# Side-chain replacements in a minibinder against cingulin

The target was cingulin, from Streptococcus.

Target sequence: MEIQKKIDRLDDDHIAFRKKVSEYEWDYQDMRREAKNVSEQMSEWILSFCRNSPDTVPSYELRQIEENREIFERKIQRYEERLNKTYHEENRIYNKKLEELEKEKKNS

Starting binder: MKDDEEDDPDEVADPFADLLILLYRLVKKIEKKNKDKDSNKDKKKEFKKFLKKNGKRFRRFGISDDFIDELIDEIDKEPDKRKK

Computed backbone of the complex, before any changes:
């Protein structure tokens, strides 16, 4: 009875954790997509903006857009890597605690 | 001279904020070269429209509304005639 309540709480906490991880994963994926979209719009805007300015060639600006998008995506990749490590560690801890409680329940 | 370090978690290394400043400078560069004031007014209007259209995306990237509003205000200011 008391052990089963500990198991139920452990499961509830694990479910809440998994929901939070999913929210961050979705957010990071969406941020990558939006960075690509904004970079493409900036490039299109620059080309349109400079179309009637014959002495302005925006090669530097176009290169900077690509480079800065790459920097941003690397920052997001680092966040995704940290999230993945946290996810696996918490799953390991959860499985260990569950195994211990199931063993304790069996021996009661 | 080690200004390219990027591991400070409190420093928003904000590549899109840097890009917005770059685009602002491009608009001002063209304004200086172009003597047609109506064309310059249209180009500045295009830049402001681009900033407003993407405001939610910029917020997602960590760019404050205050930063965007400041760029919008600065683009309308006349360039300093003396440049000194």
């Amino acid at each position: 009875m008391e052990i089963q309540k500990k198991i139920d709480r452990l499961d509830d906490d694990h479910i809440a954790f998994r929901k939070k991880v999913s929210e961050y994963e979705w957010d990071y994926q969406d941020m990558r997509r939006e960075a690509k979209n904004v970079s493409e719009q900036m490039s299109e805007w620059i080309l349109s903006f400079c179309r009637n300015s014959p002495d302005t060639v925006p090669s530097y600006e176009l290169r900077q857009i690509e480079e800065n998008r790459e920097i941003f995506e690397r920052k997001i990749q680092r966040y995704e890597e940290r999230l993945n490590k946290t996810y696996h560690e918490e799953n390991r801890i959860y499985n260990k605690k569950l195994e211990e409680l199931e063993k304790e329940k069996k021996n009661s | 001279m080690k200004d390219d370090e990027e591991d400070d978690p409190d420093e928003v290394a904000d590549p899109f904020a840097d890009l917005l400043i770059l685009l602002y400078r491009l608009v001002k560069k063209i304004e200086k070269k172009n003597k047609d004031k109506d064309s310059n007014k249209d180009k500045k209007k295009e830049f402001k429209k681009f900033l407003k259209k993407n405001g939610k995306r910029f917020r997602r990237f960590g760019i404050s509304d205050d930063f965007i509003d400041e760029l919008i205000d600065e683009i309308d200011k006349e360039p300093d005639k003396r440049k000194k």

All structures and all shifts in binding described here were computed, and none was checked by experiment.

## The first helix and the loop before it

Design 1 made the binder replacements P15->K and F16->Q. P15 had touched target N68 and F72, while F16 had rested against target A35, V38 and F72. The result was a predicted loss, so the starting binder remained the parent. K15 reached I71 and Q16 hydrogen-bonded to N68, probably a poor exchange for covering a nonpolar patch.

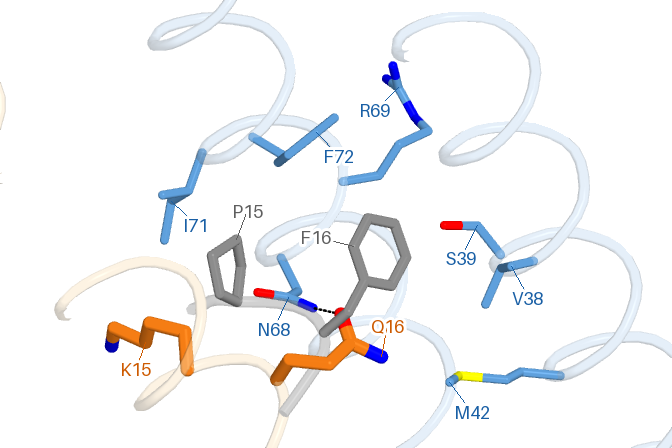
P15->K and F16->Q near target V38, N68, I71 and F72, with old side chains gray, new ones orange and target residues blue. Each close-up shows one of several predicted models, with close polar atoms joined by dashes; the discussion ignores those that don't recur across predictions.

Design 2 combined A13->G, L19->T and R57->K. A13 had grazed target K75, L19 had contacted M42, Q64, I65 and N68, and R57 had engaged E34, V38 and Q41. It ranked level with the parent and was set aside. G13 made no steady contact and K57 lost arginine's polar bonds, but T19 hydrogen-bonded to target N68, suggesting room for a polar group there.

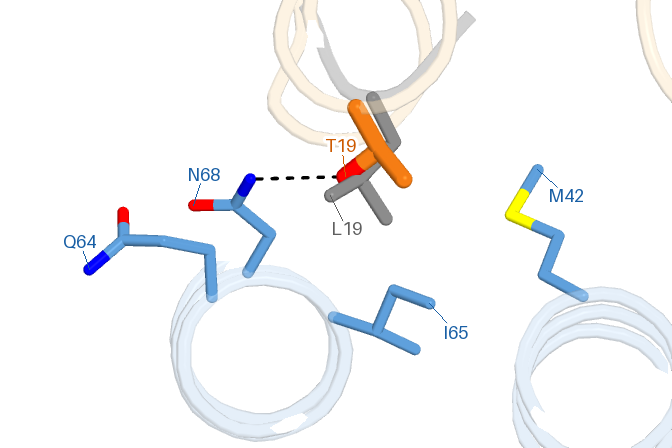
L19->T among target M42, Q64, I65 and N68.

Design 3 introduced E6->M and V12->L, where neither residue had steadily touched the target. A predicted gain made it the new parent. M6 only brushed target Y79 and R82, whereas L12 settled against F72, K75, I76 and Y79. The longer leucine probably contributed more by extending the nonpolar interface, although it was not tested alone.

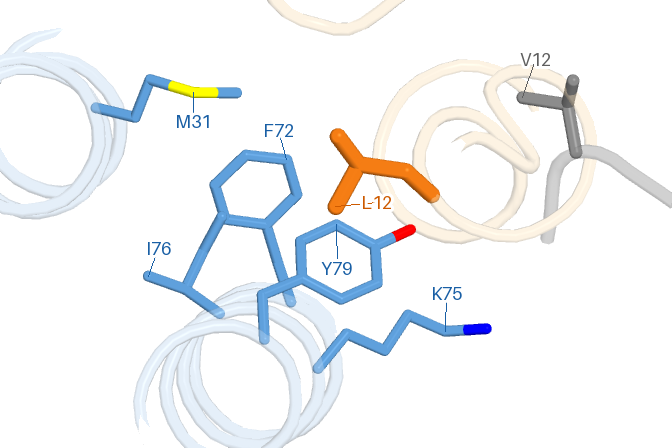
V12->L near target F72, K75, I76 and Y79, with the old binder overlaid on the new pose.

Design 4 carried F16->L, L19->N and R57->Q. F16 had covered target A35, V38, M42 and F72, L19 had lain between M42 and N68, and R57 had formed a salt bridge with E34. It ranked lower and was dropped. N19 hydrogen-bonded to target N68, but L16 retained only A35 and Q57 only V38. Losing the ring, the charge or both could have been responsible.

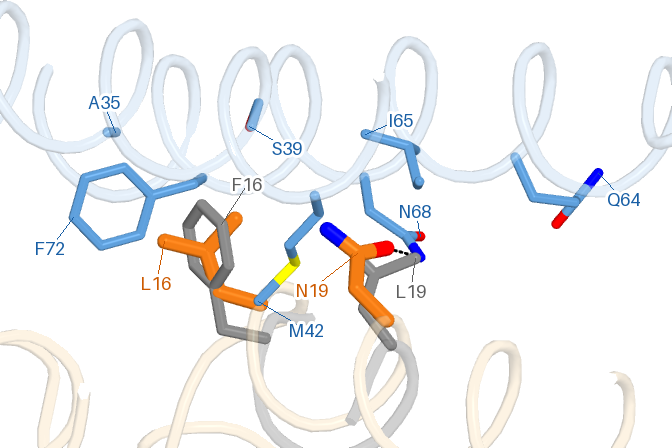
F16->L and L19->N near target A35, M42, N68 and F72.

Design 5 paired F16->L, at the same nonpolar patch, with K43->S, whose lysine had touched target F49 and hydrogen-bonded to S53. The predicted loss was large. S43 still met F49, but L16 merely skimmed V38, M42 and N68. Leucine seemed too small to stand in for the ring, though serine may have added to the cost.

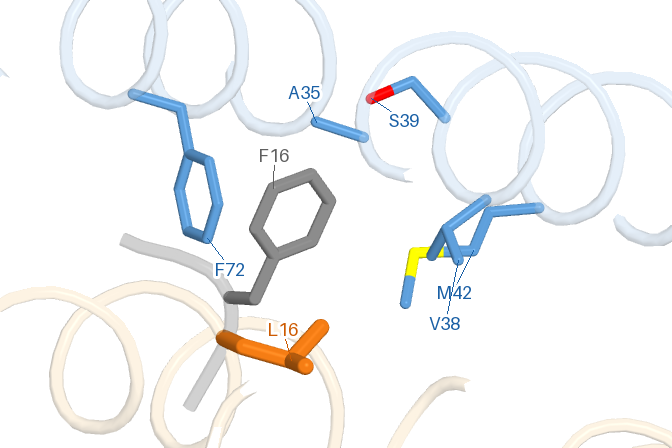
F16->L facing target A35, V38, M42 and F72.

Design 6 made M6->I and L20->R. M6 had lightly touched target Y79 and R82, and L20 had leaned on M42. This design ranked far below the parent. R20 found no steady partner, while I6 moved to target Y24 and L83, and binder E11 lost its salt bridge to K75. A charge beside nonpolar M42 was one plausible cause, and the shifted loop another.

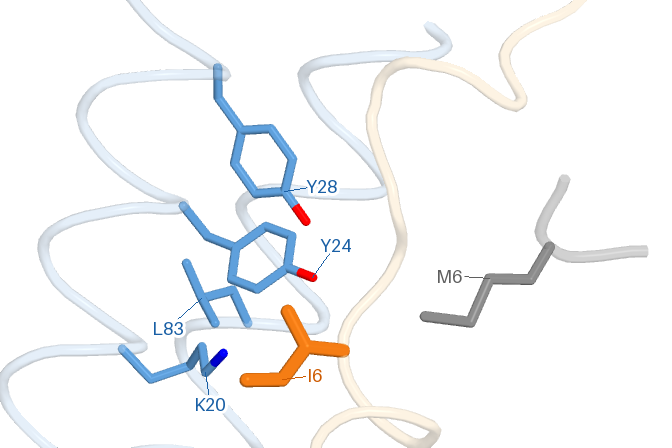
M6->I near target Y24 and L83, with the old binder overlaid on the new pose.

Design 7 tried P15->I and F16->Y. P15 had contacted target N68, I71, F72 and K75, next to the patch under F16. No change in binding was predicted, and the parent stayed. I15 kept those partners, and Y16 preserved the ring's contacts while hydrogen-bonding to target S39 and the A35 backbone. Set beside the glutamine and leucine variants, this suggested that the aromatic ring mattered.

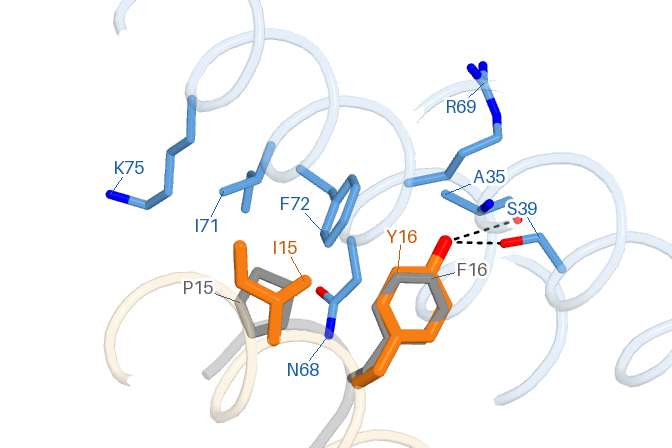
P15->I and F16->Y near target A35, S39, N68 and F72.

## The surface from M42 to N68

Design 8 combined I30->M and K43->Q. Both old residues had touched target F49, with I30 also reaching T56 and K43 bonding to S53. The pair was expected neither to help nor to hurt, and was not kept. M30 added S53, and Q43 lost its bond but stayed against F49. This edge appeared tolerant.

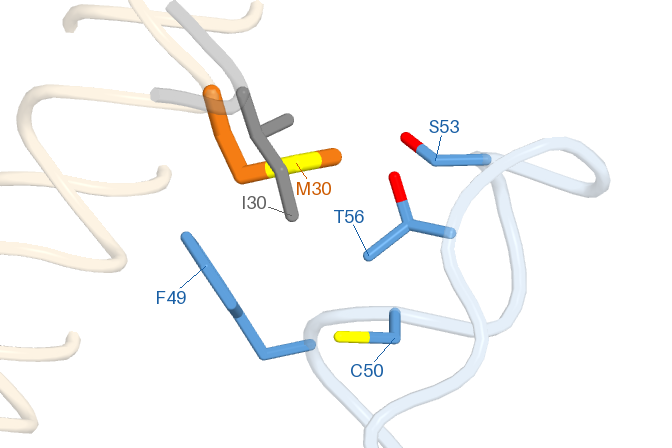
I30->M beside target F49, S53 and T56.

Design 9 brought together L19->N, L22->V and N54->M. L19 had contacted target M42, Q64, I65 and N68, L22 had met Y60, E61 and Q64, and N54 had hydrogen-bonded to Q41. It ranked higher and became the parent. N19 hydrogen-bonded to N68, V22 kept E61 and Q64, and M54 lay across V38 and Q41. Binder K29 also gained a salt bridge to target E61. Better polar pairing and added nonpolar cover may both have helped. N19 had also been in design 4, so it did not ensure a gain.

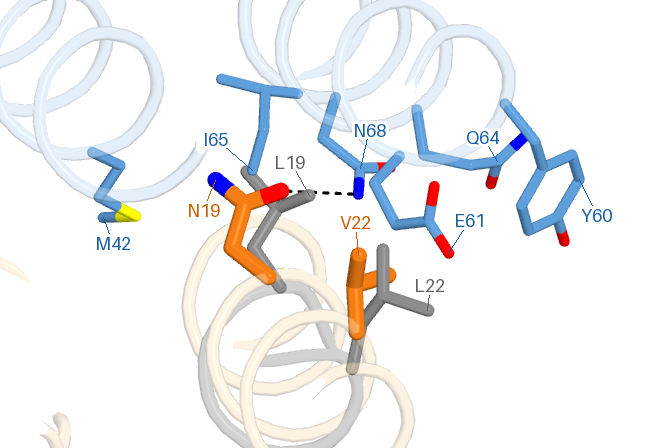
L19->N and L22->V near target M42, E61, Q64 and N68.

Design 10 made D14->G, L26->E and K43->M. D14 had lacked steady contacts, L26 had nestled among target I46, F49, C50 and E61, and K43 had bonded to the F49 backbone. Together they were expected to hurt greatly, and were discarded. G14 remained out of contact and M43 lost the bond. E26 put a negative charge in a largely nonpolar site close to target E61, the likeliest cause, though glycine may also have weakened the helix.

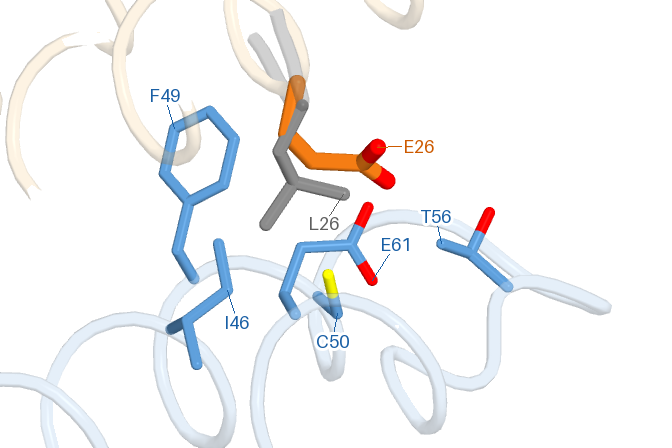
L26->E among target I46, F49, C50 and E61.

## The two ends and flanks of the interface

Design 11 carried D7->E and K83->A. D7 had formed a salt bridge with target R82, while K83 had no steady partner. Its rank matched the parent's, which was retained. A83 stayed free, and E7 moved against target Y79, near the like-charged D27. The loop's salt bridge thus seemed dispensable.

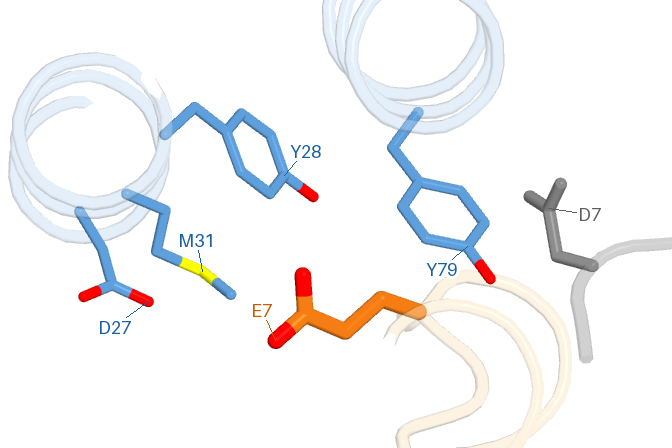
D7->E near target D27 and Y79, with the old binder overlaid on the new pose.

Design 12 tested E11->F and K43->Y. E11 had touched target K75 and paired with R78, and K43 had held F49. Neither gain nor loss was predicted. F11 spread over K75, R78 and Y79, and Y43 met F49 and bonded to the N52 backbone. The ring contacts may simply have offset the lost polar ones.

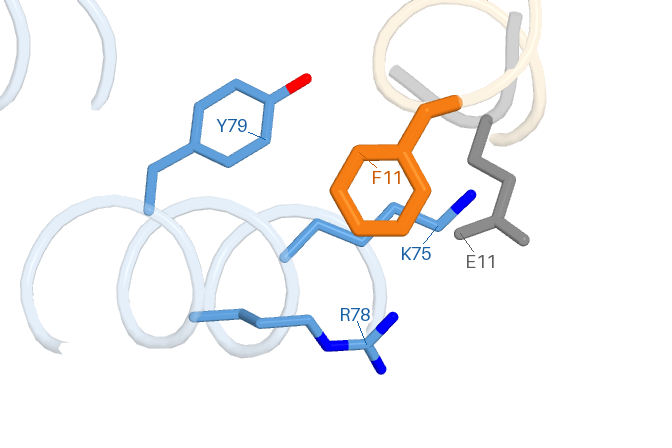
E11->F against target K75, R78 and Y79.

Design 13, from the same parent, joined E11->F to K29->R, altering the salt-bridge partners of target R78 and E61 respectively. The ranking was again essentially unchanged. F11 contacted K75 and Y79, and R29 kept the bridge to E61, as expected of a replacement that conserves charge.

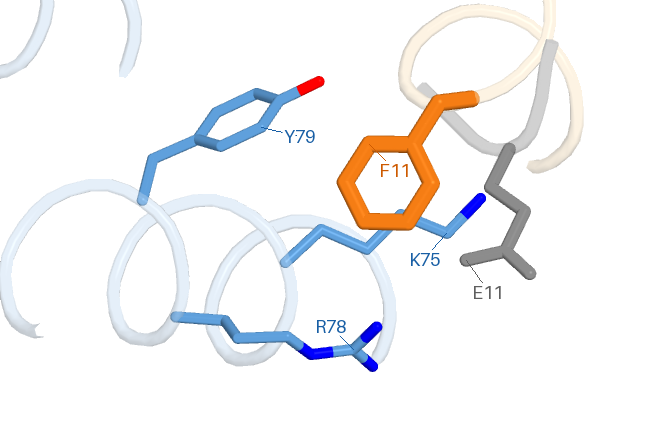
E11->F beside target K75, R78 and Y79.

Design 14 made V22->L, L26->I and V27->I. V22 had touched target E61 and Q64, L26 had occupied its site by I46 and F49, and V27 had met F49. A predicted loss left the parent in place. L22 kept valine's partners and I27 added W45, but I26 left F49 for T56 and P58, and binder K29 lost its bridge to E61. Shape may have mattered here as well as hydrophobicity, although no replacement was isolated.

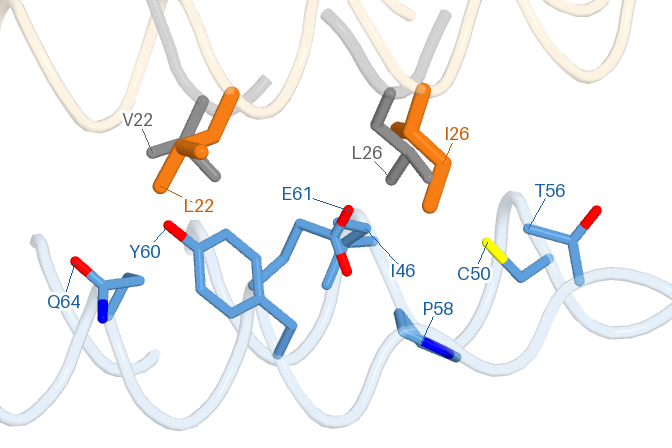
V22->L and L26->I near target I46, T56, P58, E61 and Q64.

Design 15 combined D7->E and K43->Y, replacing the residues bonded to target R82 and the F49 backbone. It ranked alongside the parent. E7 had no steady contact and Y43 only rested on F49, implying that neither polar bond was essential.

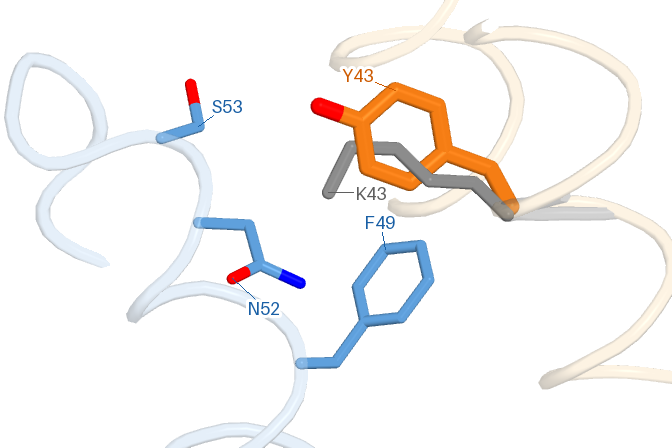
K43->Y near target F49, N52 and S53.

Design 16 paired E11->F with I30->A. E11 had engaged target K75 and R78, and I30 had touched F49 and T56. Predicted binding held steady. F11 again lay on K75 and Y79, while A30 kept only F49, so bulk at position 30 appeared unnecessary.

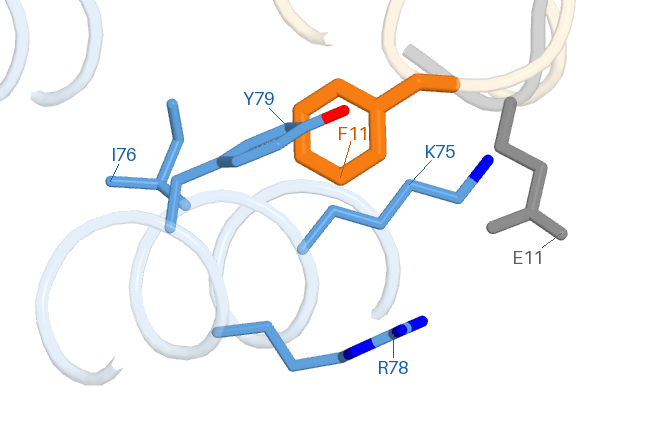
E11->F near target K75, I76, R78 and Y79.

Design 17 introduced E46->L and R60->N. E46 had touched target F49, and R60 had formed salt bridges with D27 and D30. The design ranked about even with the parent and was not adopted. L46 hardly reached W45, and N60 lost steady contact. Those bridges may have been too exposed to water to contribute much.

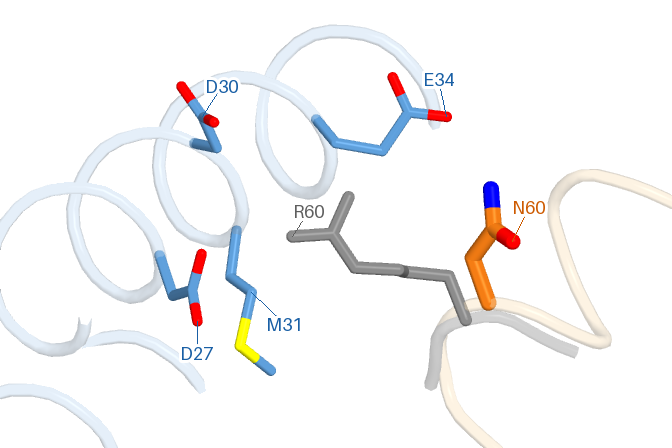
R60->N near target D27, D30, M31 and E34.

## What the target wants from a binder

The best overall was design 9, which carried E6->M, V12->L, L19->N, L22->V and N54->M. It ranked far above the starting binder, and its interface was modelled with confidence.

Final binder: MKDDEMDDPDELADPFADNLIVLYRLVKKIEKKNKDKDSNKDKKKEFKKFLKKMGKRFRRFGISDDFIDELIDEIDKEPDKRKK

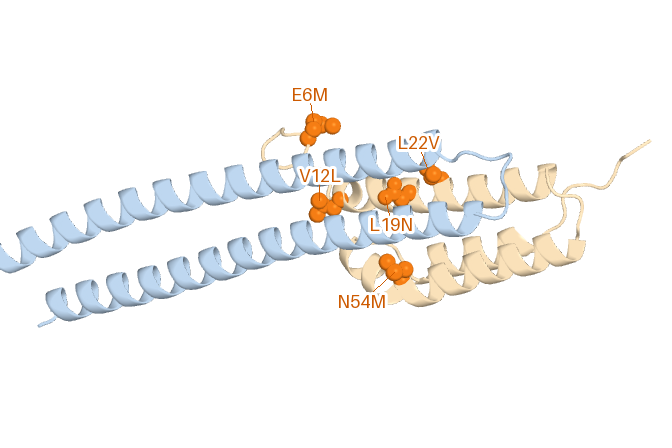
The final complex, with the target pale blue, the binder pale orange and side chains that differ from the start as orange spheres.

The predictions favored a continuous nonpolar face on the binder's first helix: leucine at 12 against target F72 and Y79, an aromatic ring at 16 over A35, V38 and F72, and leucine at 26 by I46 and F49. They also favored the combination of asparagine at 19, bonded to target N68, with valine at 22 and methionine at 54. Binder L23, F47, F50, F58 and F61 lined the target from V38 to I46, but were never varied. Peripheral positions 7, 11, 30, 46 and 60 accepted replacements without predicted benefit, and 43 accepted glutamine or tyrosine.

The predictions disfavored designs that removed the ring at 16, placed a charge at 20 or 26, or rearranged the branched side chains at 22, 26 and 27. Since every replacement was tested in company, these preferences remained inferences.